Student: How does the starting design, a 91-residue minibinder, sit on its target, a bacterial YdhG-like domain-containing protein?

Target: MTVHEQIEEYISNQLEPKRSEMRELHRITLQVAPDCKLWFTDGKNDAGKIVANPNIGYGLYMIKYADGTSREFYRIGLSATKTGVSVYILGLKDKGYLAQTYGEKIGKAKVTGYCINFKTLKDINGDILEAAIRYRLEMQED

Starting design: GDKLLDMLKNVDKEDPKEIFKEFLKYAKENPDKFAEAMDNLDDDEQKMLQVFLKKAKKVDPKLFKEILDELMSLREDYSPAYQAFLYPVLQ

Predicted complex (target, then binder):
Amino acid sequence: MTVHEQIEEYISNQLEPKRSEMRELHRITLQVAPDCKLWFTDGKNDAGKIVANPNIGYGLYMIKYADGTSREFYRIGLSATKTGVSVYILGLKDKGYLAQTYGEKIGKAKVTGYCINFKTLKDINGDILEAAIRYRLEMQED
Amino acid sequence: GDKLLDMLKNVDKEDPKEIFKEFLKYAKENPDKFAEAMDNLDDDEQKMLQVFLKKAKKVDPKLFKEILDELMSLREDYSPAYQAFLYPVLQ
């Protein structure tokens, strides 16, 4: 199954309103970066154990680890959660950046160092969410 | 300061088995605070956690597995950030 097919299956399997919200967020993210790498992870490790929620991934950066090794990963993650939707903005060096820059303007969301989590897209300022996504996808790295 | 960060910083300065046990005990007794702290690690703190966990794996593999299981069960909504920066220790 292709990554595009995995993404479509994942979104289609959500109940409303989350299905429509996820579809809109997918559209917005692709509008920001139409040619970005797409990912899908089902959240299972090599042994088949669930260790994370499934995520749609967008973009590419290199994670550098303490041991000197590195790994390709996505810049933006999108996940349906039990209580809402999470948009992950990964690889930021400043853990305060999201909350300081977007937190006052974003609407009804929980903002951490890597995540914007909200119960409903209706309570979110779409322009601010798009700005956060754009910031990470357009960031120059290395 | 932050008790979890102190444990990460001091793993080489004290008895490492006791530090790993304290880390696990803290996580089990304070799951909300632990989850929030893990969600807010900066790049250097993430690297300190990686070193901490690799040392735990070498020193006491059974205790390492308990710590890893606790980290992976912190929240029903697991952040891909954990999976991203813990990758070297997950295998």

Tutor: Every structure and outcome here is a computed prediction, plausible but untested by experiment. The binder's third helix reaches target Gly113, and its fourth forms salt bridges with target Lys95 and Asp67. The fifth lies along target Val51 to Asn53 and Lys82. The next loop and sixth helix cover the target's aromatic Tyr65, Phe73, Tyr74, Tyr88 and Tyr114. Each candidate is compared with its parent, the best design so far.

Student: Do isoleucine in place of binder Glu45, threonine in place of Asp77, lysine in place of Ala84 and serine in place of Gln91 cost any binding?

Tutor: Yes, much predicted binding is lost. Glu45 pairs with target Lys95, Asp77 hydrogen-bonds to target Asn53, and Ala84 rests against target Phe73. Removing a salt bridge and crowding a ring with lysine could both hurt, but the candidate has no reliable placement to confirm either.

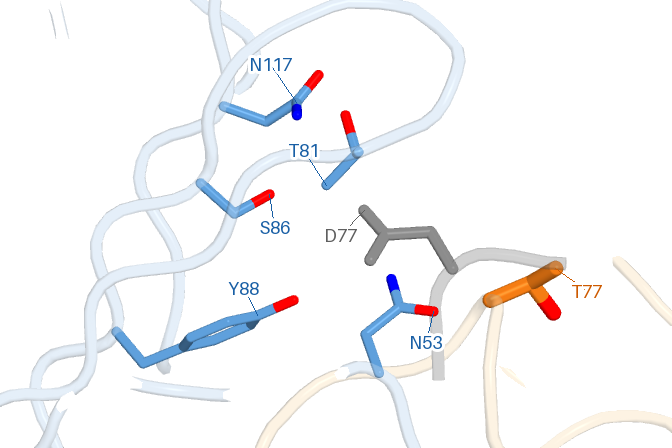
Threonine (orange) in place of Asp77 (gray), laid onto the parent's pose, with target residues including Asn53 and Thr81 in blue. The close-ups each come from a single predicted structure, whose polar contacts are dashed; only those that persist from model to model count as bonds in the text.

Student: How would you describe the impact of serine in place of Asn40, tryptophan in place of Leu41, lysine in place of Ala84 and asparagine in place of Tyr87?

Tutor: Negative, most likely. Asn40 hydrogen-bonds to the target's Gly113 backbone, and Tyr87 lies against target Arg71. Shorter replacements may fall short, while tryptophan and lysine add bulk. The new contacts are uncertain.

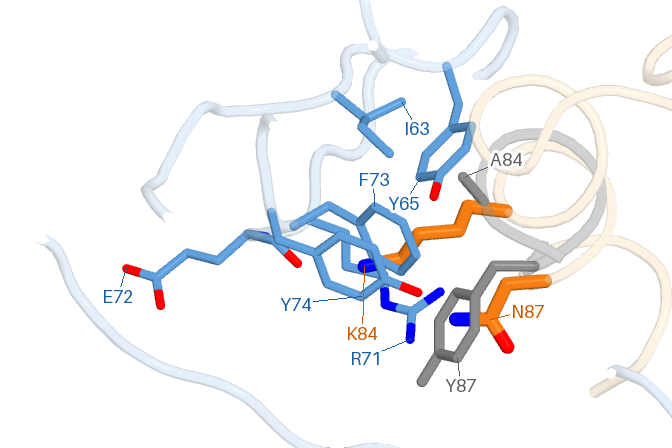
Lysine in place of Ala84 and asparagine in place of Tyr87, on the parent's pose, with target Arg71 and Phe73.

Student: Describe the change in affinity with aspartate in place of Glu76 and phenylalanine in place of Tyr87.

Tutor: Predicted affinity falls, and the docking becomes unclear. Both mutations are conservative, but aspartate may be too short for Glu76's salt bridge to target Lys82, and phenylalanine lacks the hydroxyl that may help beside target Arg71.

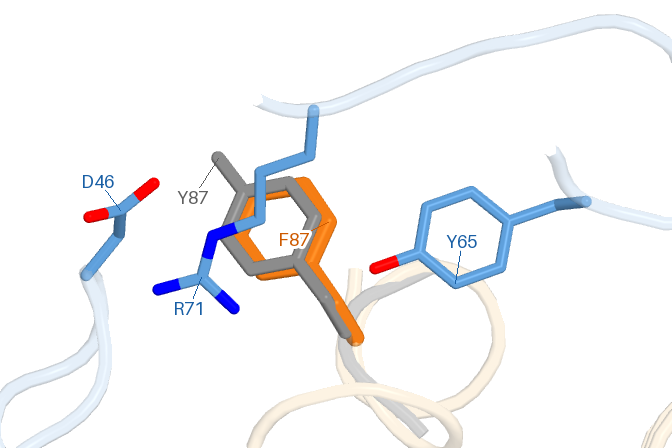
Phenylalanine in place of Tyr87, with target Asp46, Tyr65 and Arg71.

Student: What's the binding outcome of tyrosine in place of Asp42, methionine in place of both Gln46 and Ala81, and valine in place of Gln83?

Tutor: A predicted reduction. Asp42 sits against target Lys95, where tyrosine would remove a complementary charge. Ala81 contacts target Tyr114, while the glutamines only graze the target. Without a settled arrangement, the mutations' effects can't be separated.

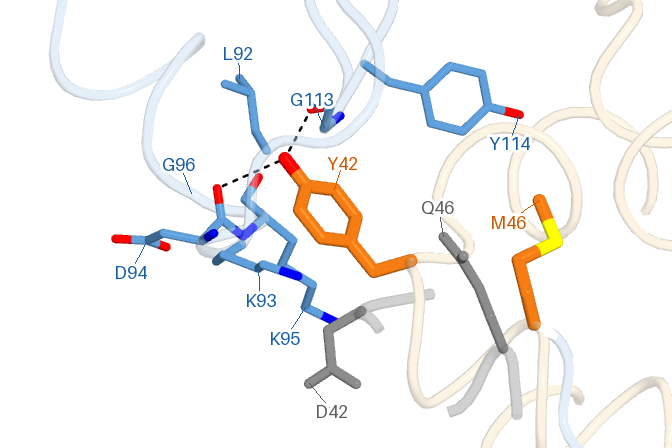
Tyrosine in place of Asp42 and methionine in place of Gln46, with target Lys95 and Tyr114.

Student: Does serine in place of Asn40, with methionine in place of Phe85, raise, lower or preserve binding?

Tutor: It roughly preserves predicted binding, so the parent stays. Serine loses the hydrogen bond to target Gly113, and methionine brushes target Tyr65 as phenylalanine does. Binder Asp42 and Glu45 let go of target Lys95, binder Gln50 leaves target Tyr65, and binder Lys65 nears the like-charged target Lys49. These contacts don't explain why the prediction holds.

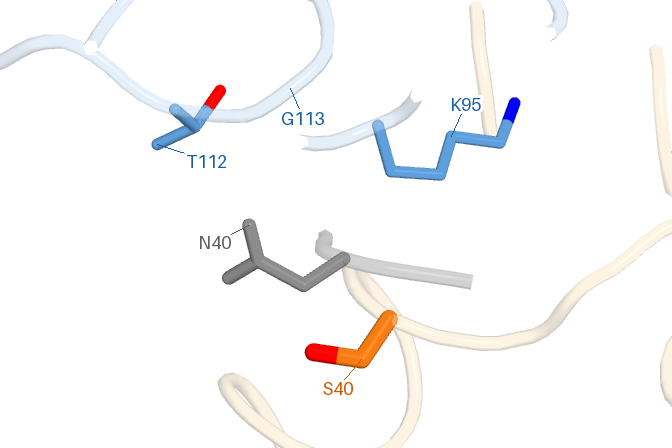
Serine in place of Asn40, with target Lys95, Thr112 and Gly113.

Student: Briefly: glutamate in place of both Asn40 and Tyr87, and binding?

Tutor: That greatly impairs predicted binding and leaves no dependable fit. Unlike asparagine, glutamate's side chain cannot donate a hydrogen bond, which may matter at target Gly113. It might attract target Arg71, but offers it no flat ring to lie against.

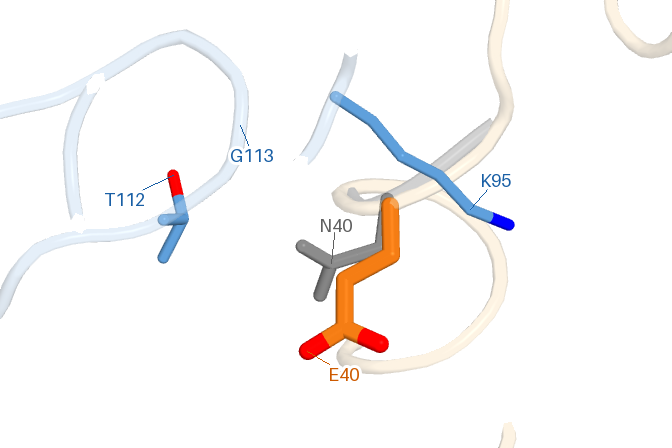
Glutamate in place of Asn40, on the parent's pose, with target Thr112 and Gly113.

Student: Do leucine in place of Gln46 and arginine in place of Gln91 cost us anything?

Tutor: Yes, modelled binding weakens. The glutamines only skim target Tyr114 and Asp46, respectively, and their replacements can't be placed with confidence, so the cause is unclear.

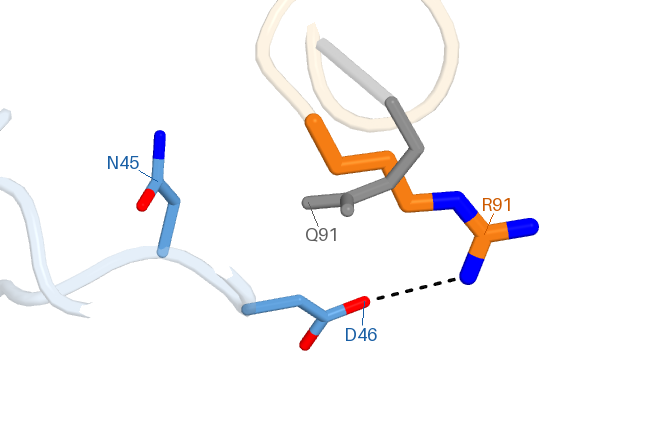
Arginine in place of Gln91, with target Asn45 and Asp46.

Student: What is the impact of glutamine in place of Asn40, tyrosine in place of Glu45, valine in place of Gln50 and tryptophan in place of Ser79?

Tutor: Strongly negative, most likely. Tyrosine cannot keep the salt bridge to target Lys95, and valine has no polar side chain for Gln50's hydrogen bond to the target's Ala66 backbone. Tryptophan may also crowd target Tyr88. With the complex unresolved, these remain inferences.

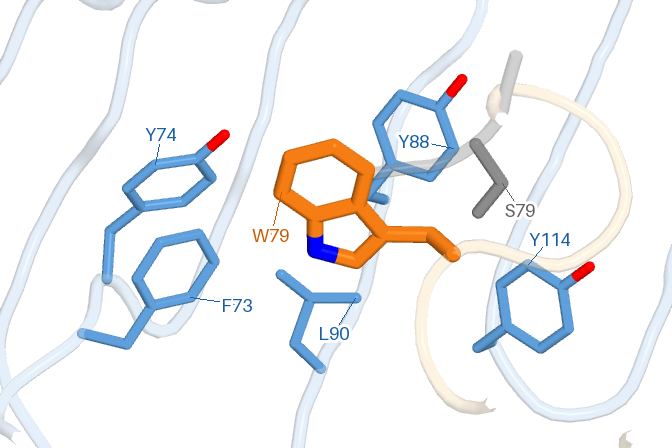
Tryptophan in place of Ser79, with target Tyr88, Leu90 and Tyr114.

Student: How does affinity change with valine in place of Met72 and leucine in place of Phe85?

Tutor: Predicted affinity falls. Met72 leans on target Val51, and Phe85 lightly touches target Tyr65. Both replacements are hydrophobic but smaller, so reach may matter, though where they land is uncertain.

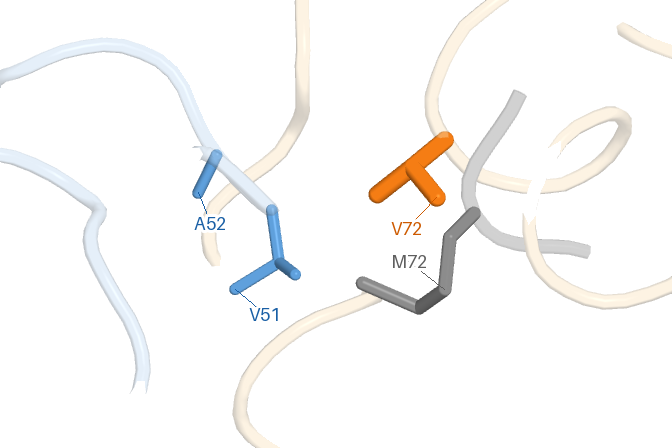
Valine in place of Met72, with target Val51 and Ala52.

Student: What's the outcome of arginine in place of Tyr78 and phenylalanine in place of Tyr87?

Tutor: A reduction in expected binding, with no clear orientation. Tyr78 covers the target's nonpolar Val51 and Ala52, probably poor partners for a charge. Phenylalanine beside target Arg71 again comes with another mutation, so its own effect is unknown.

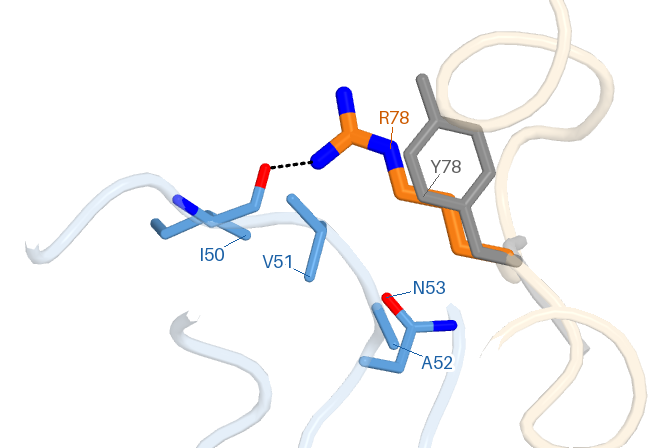
Arginine in place of Tyr78, with target Val51 and Ala52.

Student: Indicate what happens to binding with leucine in place of Asn40, valine in place of Met72, methionine in place of Ala84 and tryptophan in place of Tyr87.

Tutor: Together they lower predicted binding. Leucine's side chain cannot hydrogen-bond to target Gly113, valine may miss target Val51, and the larger residues may not fit against target Phe73 and Arg71. No trustworthy structure distinguishes these possibilities.

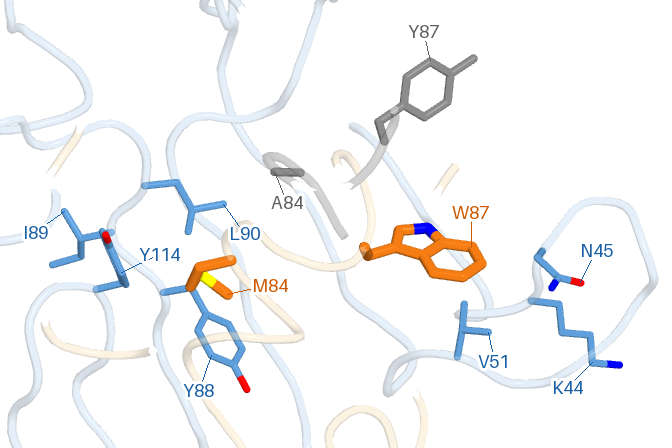
Methionine in place of Ala84 and tryptophan in place of Tyr87, on the parent's pose, with target Val51, Tyr88 and Tyr114.

Student: Is there a cost to valine in place of Leu41, glutamate in place of Asp42, methionine in place of Lys47 and tyrosine in place of Asp69?

Tutor: Yes, computed binding drops, and the fit is doubtful. Lys47 rests on target Ala66 and Asp42 on target Lys95, while the others are peripheral. Methionine is still long and glutamate still acidic, so the contacts offer little explanation.

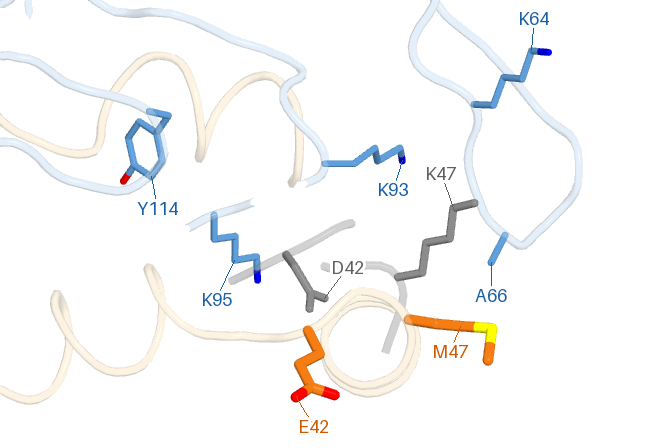
Methionine in place of Lys47 and glutamate in place of Asp42, with target Ala66 and Lys95.

Student: Do tyrosine in place of Asp42 and methionine in place of Gln83 cost any binding?

Tutor: Yes, the predicted loss is large, with no firm docking. A bulky, neutral ring may suit target Lys95 less than a compact acid does. Gln83 only grazes the target around Val51 and Arg71, but its replacement could contribute too.

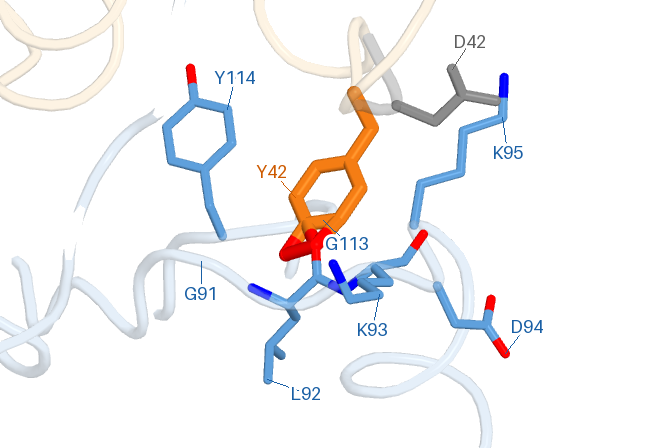
Tyrosine in place of Asp42, with target Lys93, Lys95 and Tyr114.

Student: How would you describe the impact of arginine in place of Glu76 and methionine in place of Ala81?

Tutor: Positive, most likely, and this candidate becomes the parent. Methionine keeps alanine's contact with target Tyr114 and extends to target Leu90. Arginine gives up the salt bridge to target Lys82 without finding a steady partner, and binder Tyr78 slips off target Val51. Added hydrophobic packing plausibly outweighs those losses. Still, neither mutation appears alone, and Met81 also features in an earlier, poorer candidate.

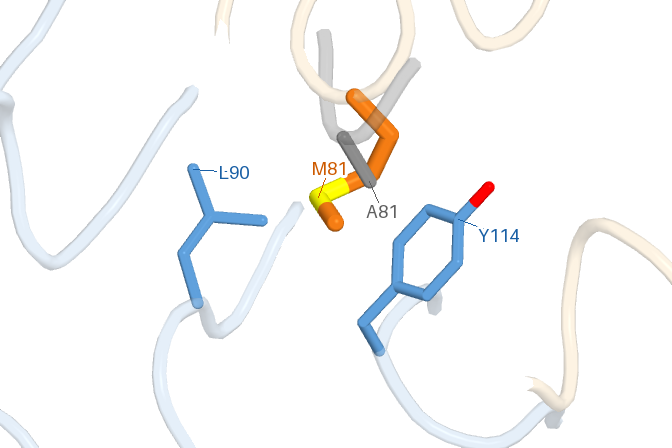
Methionine in place of Ala81, with target Leu90 and Tyr114.

Student: Describe the change in affinity from tyrosine in place of Leu41 and valine in place of Ala84.

Tutor: Predicted affinity falls sharply, and the placement becomes unreliable. In the parent, Leu41 merely brushes target Lys95, while Ala84 touches target Phe73 and makes a backbone hydrogen bond with target Tyr65. Branched valine may prevent that close approach, though tyrosine could also interfere.

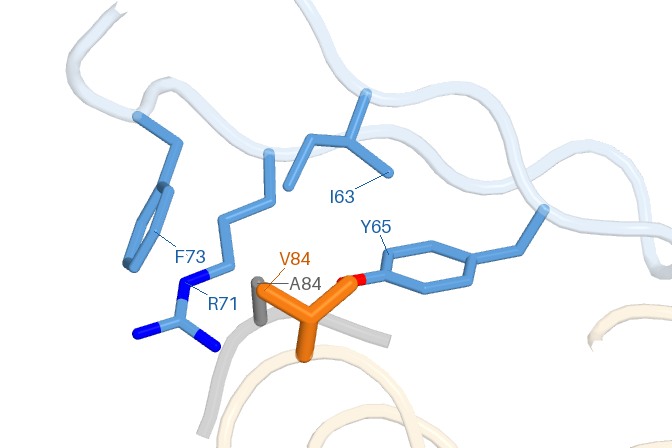
Valine in place of Ala84, with target Ile63, Tyr65 and Phe73.

Student: What's the binding outcome of lysine in place of Asn30, glutamate in place of Asp39, serine in place of Asp42 and glycine in place of Gln83?

Tutor: A large predicted improvement, and all four are kept. Like aspartate, Glu39 lies against target Thr112 and Tyr114 and bonds backbone to backbone with target Gly113, but its hydrogen bond to Tyr114 moves to Thr112. Ser42 stays against target Lys95, so a charge there seems dispensable. Position 30 has no lasting contact either way, and Gly83 sheds glutamine's glancing ones. Elsewhere, binder Glu36 gains a salt bridge to target Lys110, and binder Gln50 settles against target Ala66. The longer glutamate may seat the third helix better, but no mutation can be singled out.

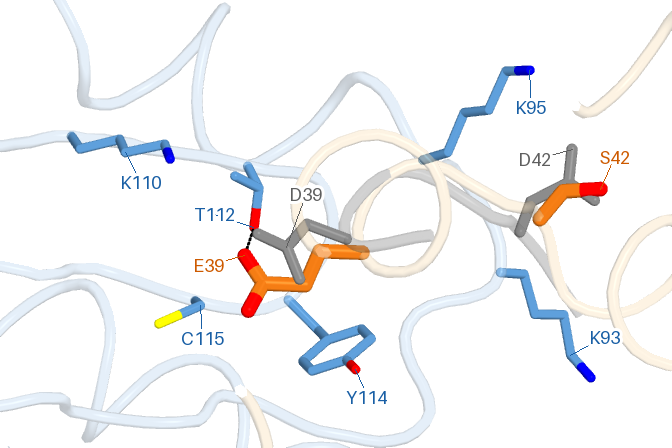
Glutamate in place of Asp39 and serine in place of Asp42, with target Lys95, Lys110, Thr112 and Tyr114.

Student: Which design is best overall?

Tutor: That candidate, which has a confidently modelled interface and is predicted to bind far better than the start. It carries Lys30, Glu39, Ser42, Arg76, Met81 and Gly83.

Final design: GDKLLDMLKNVDKEDPKEIFKEFLKYAKEKPDKFAEAMENLSDDEQKMLQVFLKKAKKVDPKLFKEILDELMSLRRDYSPMYGAFLYPVLQ

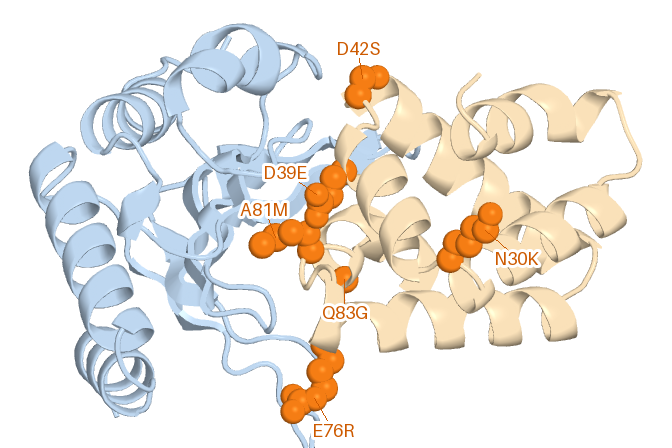
The final complex, target pale blue and binder pale orange, with side chains that differ from the start as orange spheres.

Student: So what does this target want from a binder?

Tutor: The predictions favor hydrophobic packing on its aromatic patch. In the final design, flexible Met81 reaches target Phe73, Tyr74, Tyr88, Leu90 and Tyr114. Binder Pro80, small Ala84, aromatic Phe85 and Tyr87, and Pro88 complete that cover.

Around it, they favor matched polar groups: acids at binder positions 36, 45 and 77 for target Lys110, Lys95 and Lys82, and lysine at 54 for target Asp67. Binder Glu39 and Asn40 supply hydrogen bonds to the target's Thr112 and Gly113 loop, Gln50 to target Ala66, and Ser79 to target Tyr114.

They disfavor enlarging binder Ala84, replacing Tyr87, removing Glu45's charge, or putting tyrosine at 42, where compact serine or aspartate fits. Each of those warnings rests on combined mutations, so treat it as a likely tendency.